The target is a DUF3192 domain-containing protein from Gammaproteobacteria.

Target sequence: MTARMLFIVVLFYSSTWASAMTAEQAHNLIQQQTPELLGDGSQLVSVYFFGKSHDLSVVGLERVGDDYLPIRWLVIIESQSVLGWYYPTEEFPVRFENGHLIFPKGTLVEDVNLLPHPPANITLENRVIPFYPASSTR

Starting nanobody binder, numbered sequentially along the chain: QVQLVESGGGLVQPGGSLRLSCVASGFPVRRYAMNWFRQAPGKEREFVAGVMSLSNKTYYADSVKGRFTVSRDDAKNTVYLQMNSLKPEDTGVYYCKRGRVRPSLDLWGQGTQVTVSS

Backbone model:
């Protein structure tokens, strides 16, 4: 009688590498996929991460040009792909949580749920802000 | 009820220092790009220094780089301009500004006078 030894290999997958996106990672994706949002490289640019929910990440992009006027985008990223952006925005959310953009207390905004897909428009401070899909000319 | 109030201006000799304060009311300064501008008599307002929203990155006019430092204290809802090595050409009224994407939504303070003279 041959004794059989069963080796049970338990594979632990760390999900930490798939949980959150850093501002630097978001900047790199924008530079790779939608570099037009970063301008020609002569302008001061900052990227802000507001959160991840499901496969969507919400990133703020702020650019200050030679006229010192701020320009602001809310960039929506699905996994590692830029889906598009809301532009122009006067306000950034405080966070993106449970599929919803959460704005500062007192902001005039309807509930903004990005799931399952970003809506075509959001209304923020009495302005309709359209969603611009990233080019799909692939 | 939103408001910006500058203070800390005065008369100072060349090479001296001043620290300007801009106290904001009705909104958190961290959420907006905050700028300093100045206006000498007979001239247009000109940019001096700014700090970006959220990121704390700062930017300066070439004429003040290395001499001026802008900073923000979120707890006091205040923006500062530290001015060192002051020159007569730094003389003017200094304004704090909350920048918006649309310039018609900009908010300006009343200004504080800085005079650099021997």
């Amino acid at each position: 009688m041959t004794a059989r030894m069963l080796f049970i290999v338990v594979l632990f997958y760390s999900s930490t590498w798939a949980s959150a996106m850093t501002a630097e990672q978001a900047h790199n994706l924008i530079q790779q996929q939608t570099p037009e949002l970063l301008g020609d490289g002569s302008q001061l640019v900052s990227v802000y991460f507001f959160g991840k929910s499901h496969d969507l990440s919400v990133v703020g992009l702020e650019r200050v040009g030679d006229d010192y006027l701020p320009i602001r985008w809310l960039v929506i990223i699905e996994s590692q792909s830029v889906l598009g952006w809301y532009y122009p925005t006067e306000e950034f959310p405080v966070r993106f949580e449970n599929g919803h953009l959460i704005f500062p207390k007192g902001t005039l905004v309807e509930d903004v749920n990005l799931l399952p897909h970003p809506p075509a428009n959001i209304t923020l401070e009495n302005r309709v802000i359209p969603f611009y899909p990233a080019s799909s000319t692939r | 009820q939103v408001q910006l109030v500058e203070s800390g201006g005065g008369l100072v000799q060349p090479g001296g220092s001043l620290r300007l304060s801009c106290v904001a009311s009705g909104f958190p300064v961290r959420r907006y790009a905050m700028n300093w501008f100045r206006q000498a008599p007979g001239k247009e307002r000109e940019f001096v220094a700014g700090v970006m929203s959220l990121s704390n990155k700062t930017y300066y006019a070439d004429s003040v780089k290395g001499r001026f430092t802008v900073s923000r204290d979120d707890a006091k809802n205040t923006v500062y301009l530290q001015m060192n090595s002051l020159k007569p050409e730094d003389t003017g009224v200094y304004y704090c500004k909350r920048g918006r994407v649309r310039p018609s939504l900009d908010l300006w303070g009343q200004g504080t006078q800085v005079t650099v003279s021997s």

All structures and binding effects described here are computed, and none has been measured in a laboratory.

What does R31Y, an aromatic ring in place of an arginine in the binder's CDR1, do to the starting design?

Prediction: It is expected to reduce affinity sharply. Binder Arg31 hydrogen bonds through its backbone to target Arg72, bonds to the backbone of target Phe92, and rests against target Pro104. Tyrosine touches target Val94 and Pro104 but makes neither bond, and binder Tyr32 loses hold of target Glu91. The added nonpolar contact seems a poor trade, and the starting design remains the incumbent.

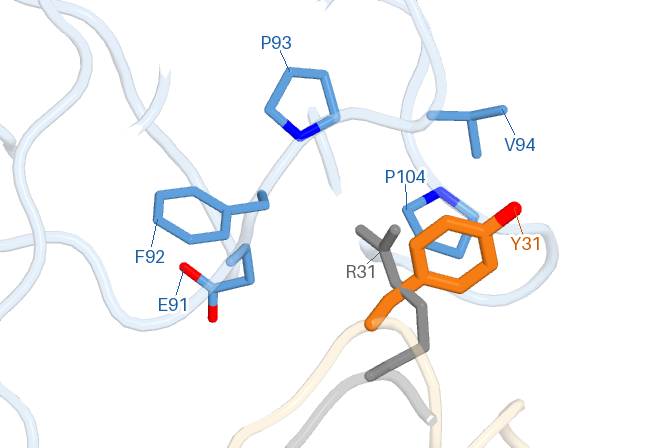
R31Y near target Glu91, Phe92, Pro93, Val94 and Pro104, with the old side chain gray, the new one orange and target residues blue. In every panel, a dashed line is a polar contact in that particular model; the description keeps to bonds found in a majority of the models.

How does an acid in CDR2, S53E, fare?

Prediction: The variant comes out far behind. Binder Ser53 hydrogen bonds to target Tyr48 and Glu62 through its backbone, and to target Glu62 and Arg72 through its hydroxyl. The glutamate variant cannot be placed reliably, so a clash of charges with Glu62 is only a plausible guess.

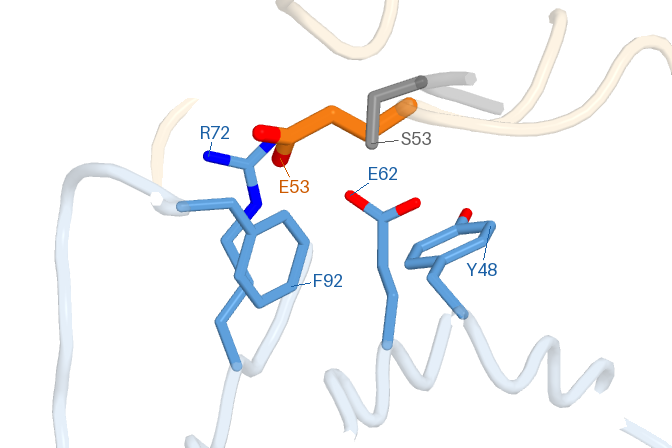
S53E laid onto the incumbent's pose, with target Tyr48, Glu62, Arg72 and Phe92.

What if binder position 31 takes a branched hydrocarbon, R31I?

Prediction: This is computed to be unfavorable. Isoleucine still meets target Pro104, but the hydrogen bonds to target Arg72 and Phe92 disappear. Tyrosine loses the same bonds, which suggests that covering Pro104 is only part of the arginine's job.

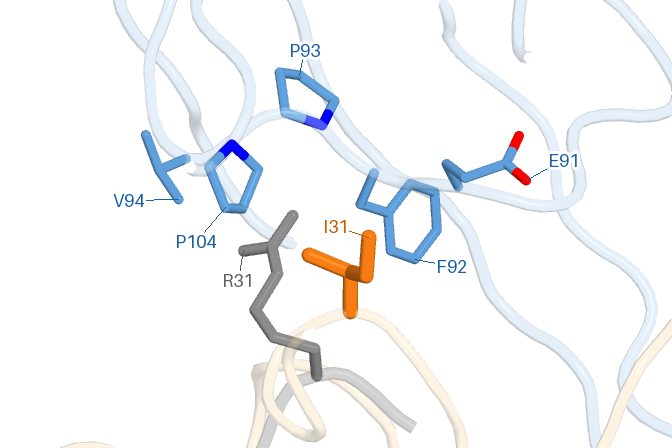
R31I beside target Glu91, Phe92 and Pro104.

Does the same exchange in CDR3, R102I, behave alike?

Prediction: It comes out about level with the incumbent and is not kept. Isoleucine preserves the backbone hydrogen bond to target Glu90 and the contact with target Glu90 and Arg127. The salt bridge to Glu90 goes, but so does a positive charge close to Arg127, and these effects may cancel. Binder Arg31 and Ser53 also lose their bonds to target Arg72, at no evident net cost.

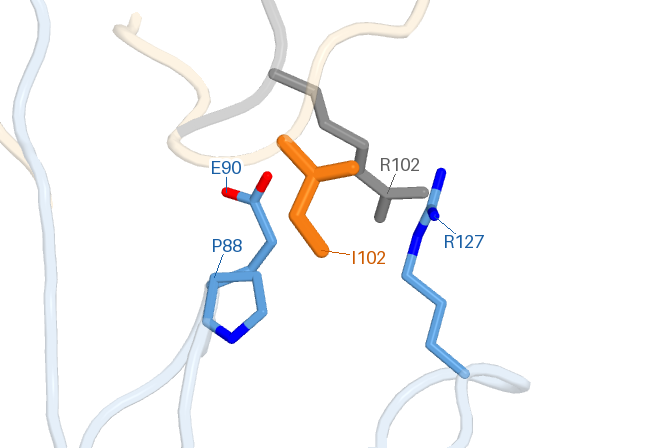
R102I with target Pro88, Glu90 and Arg127.

What follows when S55G removes a side chain from CDR2?

Prediction: The mutation is predicted to diminish binding. Binder Ser55 hydrogen bonds to target Ser46 and lies against target Tyr48, whereas glycine only grazes Ser46. Binder Leu54 leaves target Phe50 for Ser46 and Gly60, and binder Ser53 loses its backbone bond to Tyr48. The serine at 55 may therefore help hold the loop in register.

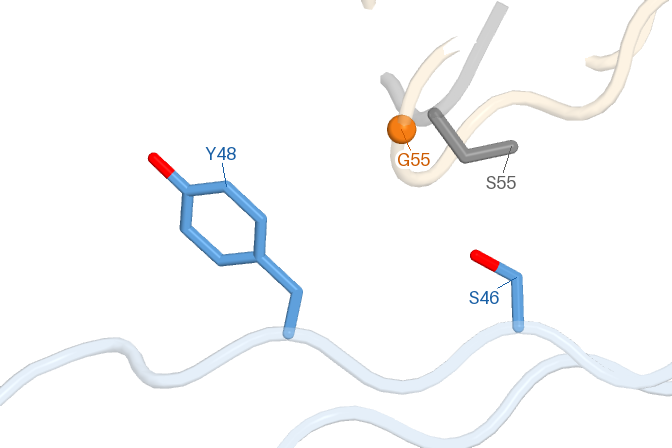
S55G next to target Ser46 and Tyr48.

And if binder Ser53 gives up just its hydroxyl, in S53A?

Prediction: The variant comes out behind. Alanine keeps the backbone bonds to target Tyr48 and Glu62 but cannot make the side-chain bonds to target Glu62 and Arg72. Binder Val101 and Arg102 also lose their backbone bonds to target Glu90. Since alanine adds no bulk, the hydroxyl itself appears to matter.

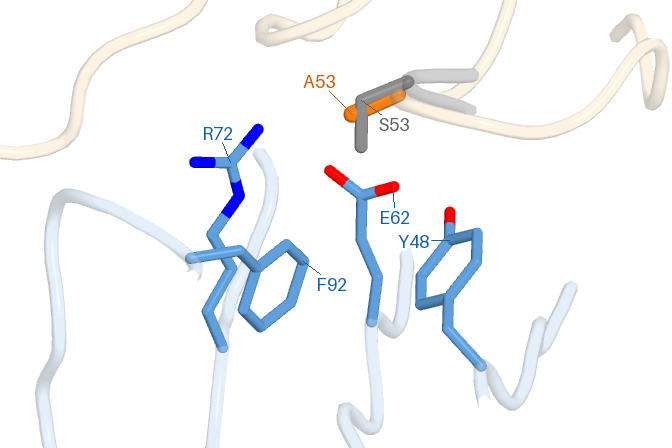
S53A among target Tyr48, Glu62, Arg72 and Phe92.

What does proline do there, in S53P?

Prediction: It is computed to be strongly unfavorable. No dependable complex emerges, so there are no new contacts to read. Proline lacks both the hydroxyl and the backbone amide hydrogen, and it restricts loop shape, any of which could upset the serine's bonding pattern.

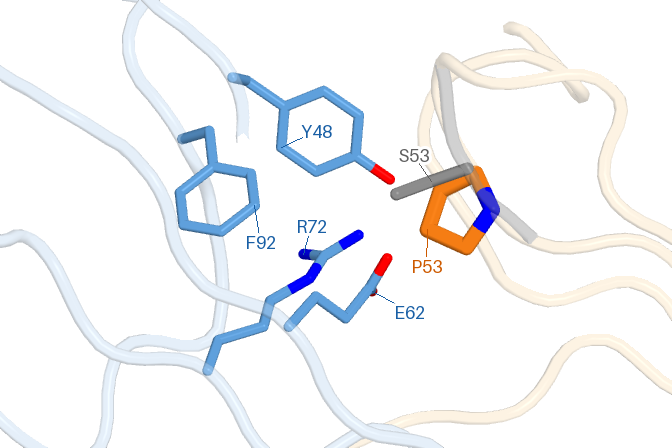
S53P with target Tyr48, Glu62, Arg72 and Phe92.

How about S53Y, which carries the hydroxyl on an aromatic ring?

Prediction: This is expected to reduce affinity greatly. The binder's placement is again uncertain. Tyrosine holds its hydroxyl much farther from the backbone, probably too far to link target Glu62 and Arg72 as serine does.

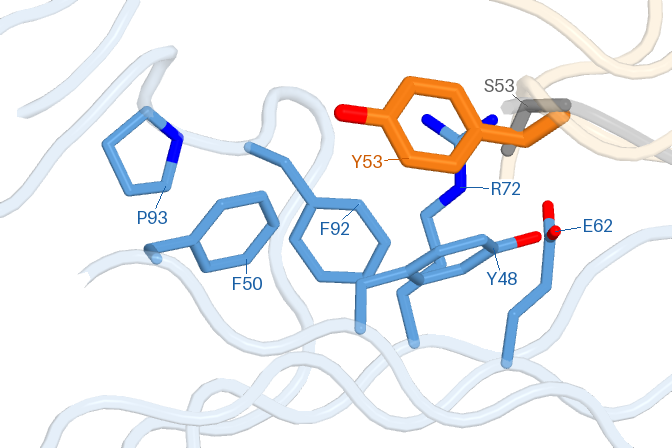
S53Y amid target Tyr48, Phe50, Glu62, Arg72, Phe92 and Pro93.

What comes of reversing a charge in CDR1 with R31E?

Prediction: The variant falls far behind the incumbent. It yields no trustworthy bound arrangement. Glutamate's side chain cannot donate a hydrogen bond to the backbone of target Phe92, and it may be repelled by nearby target Glu91.

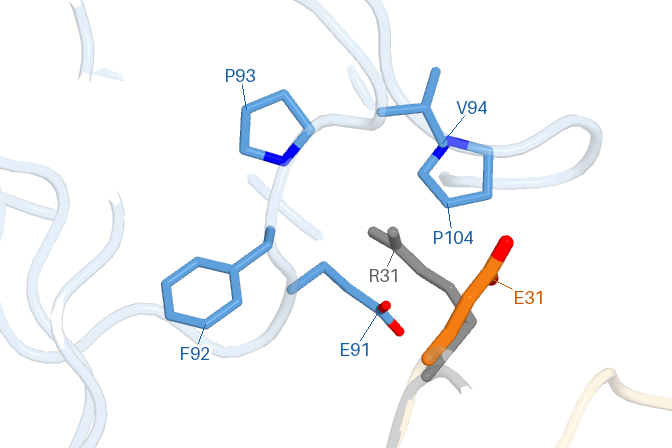
R31E near target Glu91, Phe92 and Pro104.

Does a slightly longer side chain in CDR3, V101L, make a difference?

Prediction: It is computed to be roughly neutral, so valine stays. Binder Val101 leans on target Arg72 and Glu90, while leucine reaches target Ile71 and Pro88 instead. Both keep the backbone bond to Glu90, and one set of side-chain contacts seems about as useful as the other.

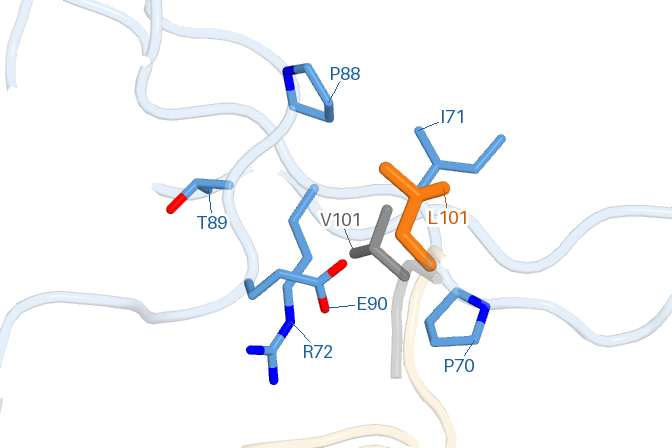
V101L with target Ile71, Arg72, Pro88 and Glu90.

What about leucine in CDR2, as S53L?

Prediction: It is predicted to diminish binding. Leucine nestles against target Arg72 and Phe92, but of the serine's hydrogen bonds it retains only the backbone bond to target Glu62. Binder Arg31 loses its bond to Arg72, and binder Tyr32 parts from target Glu91. A larger residue can evidently fit, though its packing does not appear to replace the polar network.

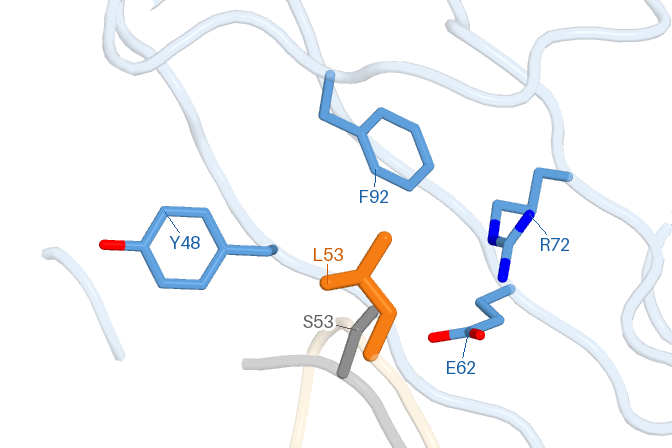
S53L beside target Tyr48, Glu62, Arg72 and Phe92.

How do K97S and L105M, both in CDR3, act together?

Prediction: Expected affinity is about unchanged, and neither mutation is carried forward. Binder Lys97 only brushes target Leu69, as binder Leu105 does target Glu90, and neither replacement makes lasting contact. Both positions look peripheral in this design, although the pair hides their separate effects.

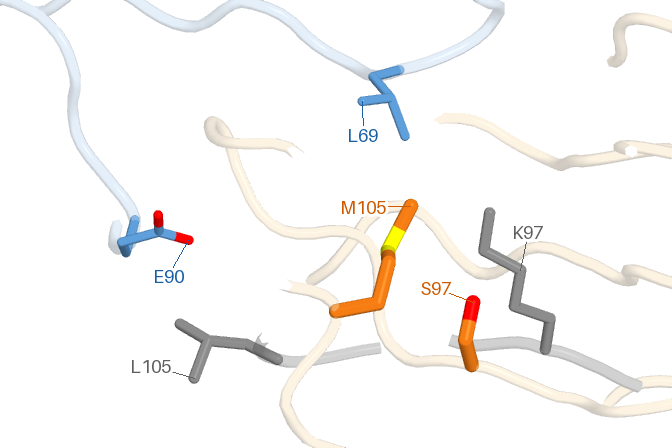
K97S and L105M with target Leu69 and Glu90.

What happens when D106G takes an acid out of CDR3?

Prediction: The mutation is predicted to boost binding, and this variant becomes the incumbent. Neither aspartate nor glycine holds a steady contact with the target, so the effect seems indirect. Binder Val101 gains contact with target Pro70, and binder Leu105 settles against target Glu90. Glycine may let the loop adjust, or losing a negative charge may ease the approach to an acidic patch.

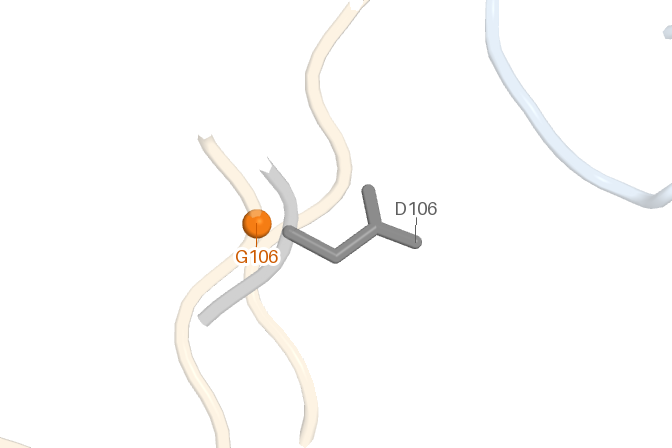
D106G, with no target residue close enough to be drawn.

With binder Gly106 in place, how does S55G fare?

Prediction: It comes out far behind the new incumbent and is dropped. Here binder Ser55 rests on target Tyr48, while glycine scarcely reaches that residue or target Ser46. Once more binder Leu54 shifts toward target Gly60, and binder Ser53 loses its backbone bond to Tyr48. Binder Lys57 also parts from target Leu44, and binder Leu105 from target Glu90. The repeated shift supports a role for Ser55 in shaping CDR2.

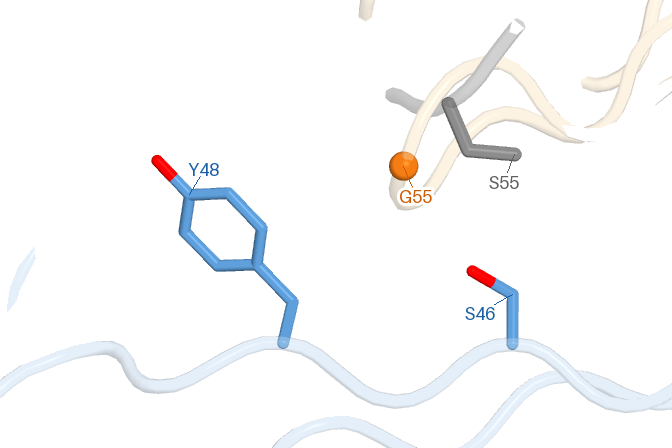
S55G with target Ser46 and Tyr48.

What does trading a CDR1 ring for a small polar group, Y32S, bring?

Prediction: It is expected to enhance affinity, and it joins D106G in the incumbent. Binder Tyr32 lies against target Glu91 and hydrogen bonds to it, whereas serine merely skims target Arg72. No new contact appears elsewhere, so the contacts do not explain the gain.

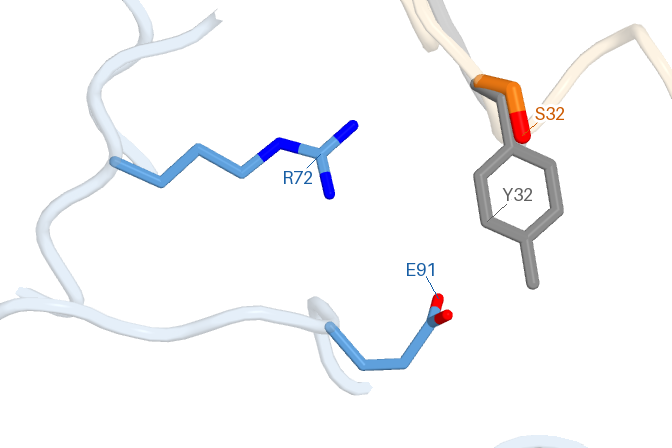
Y32S near target Arg72 and Glu91.

What results from adding nonpolar bulk with A33I in CDR1 and G99A in CDR3?

Prediction: The pair is computed to be favorable, and both are kept. Binder Ile33 retains alanine's contact with target Pro70 and extends to target Glu62. Binder Ala99 sits against target Leu69, which glycine hardly reaches. Binder Arg100 gains a salt bridge to target Glu91 and a bond to the backbone of target Glu90, though it also nears the positive target Arg72, and binder Tyr59 leaves target Tyr68. A closer fit may explain the gain, but neither mutation can be credited alone.

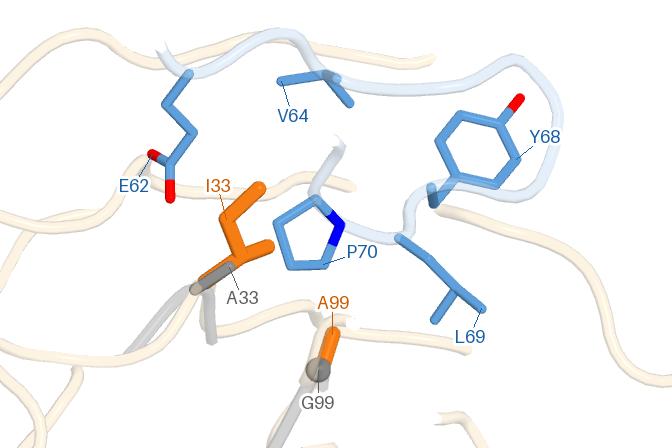
A33I and G99A with target Glu62, Val64, Tyr68, Leu69 and Pro70.

The best design overall combines Y32S, A33I, G99A and D106G, and it comes out far ahead of the start in the prediction, with a confidently modelled interface.

Final sequence: QVQLVESGGGLVQPGGSLRLSCVASGFPVRRSIMNWFRQAPGKEREFVAGVMSLSNKTYYADSVKGRFTVSRDDAKNTVYLQMNSLKPEDTGVYYCKRARVRPSLGLWGQGTQVTVSS

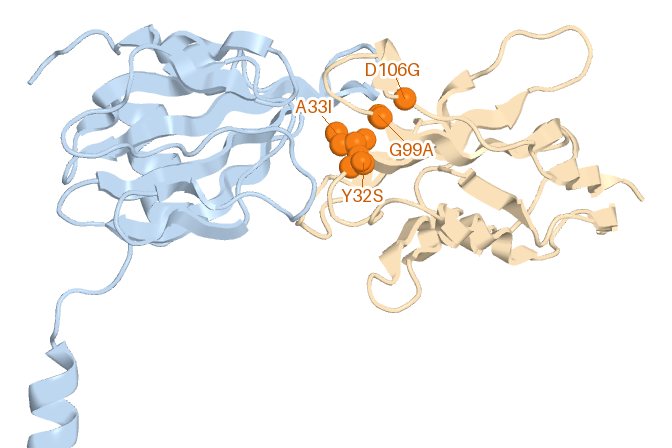
The whole final complex, with the target pale blue, the binder pale orange and the side chains that differ from the start as orange spheres.

What, then, does this target want from a binder? The predictions favor a small hydroxyl side chain at binder position 53, bonded to target Glu62 and Arg72, and another at 55, beside target Ser46. They favor arginine at binder position 31, which in the final model bonds to target Arg72 and Phe92 and forms a salt bridge with target Glu91.

Around these, binder Met52 and Tyr59 cover target Leu44 and Val64, binder Leu54 meets target Tyr48 and Phe50, binder Phe47 meets target Tyr68, and binder Arg100 pairs with target Glu90 and Glu91, although no variant tests those positions. Binder positions 101 and 102 hold Glu90 through their backbones and tolerate leucine and isoleucine, respectively.

Predicted binding improves with serine at binder position 32, glycine at 106, and the nonpolar pair Ile33 and Ala99 near target Leu69 and Pro70. The predictions argue against glycine at binder position 55, against aromatic, branched nonpolar or acidic replacements for binder Arg31, and against every substitute tried for binder Ser53, above all glutamate, proline and tyrosine.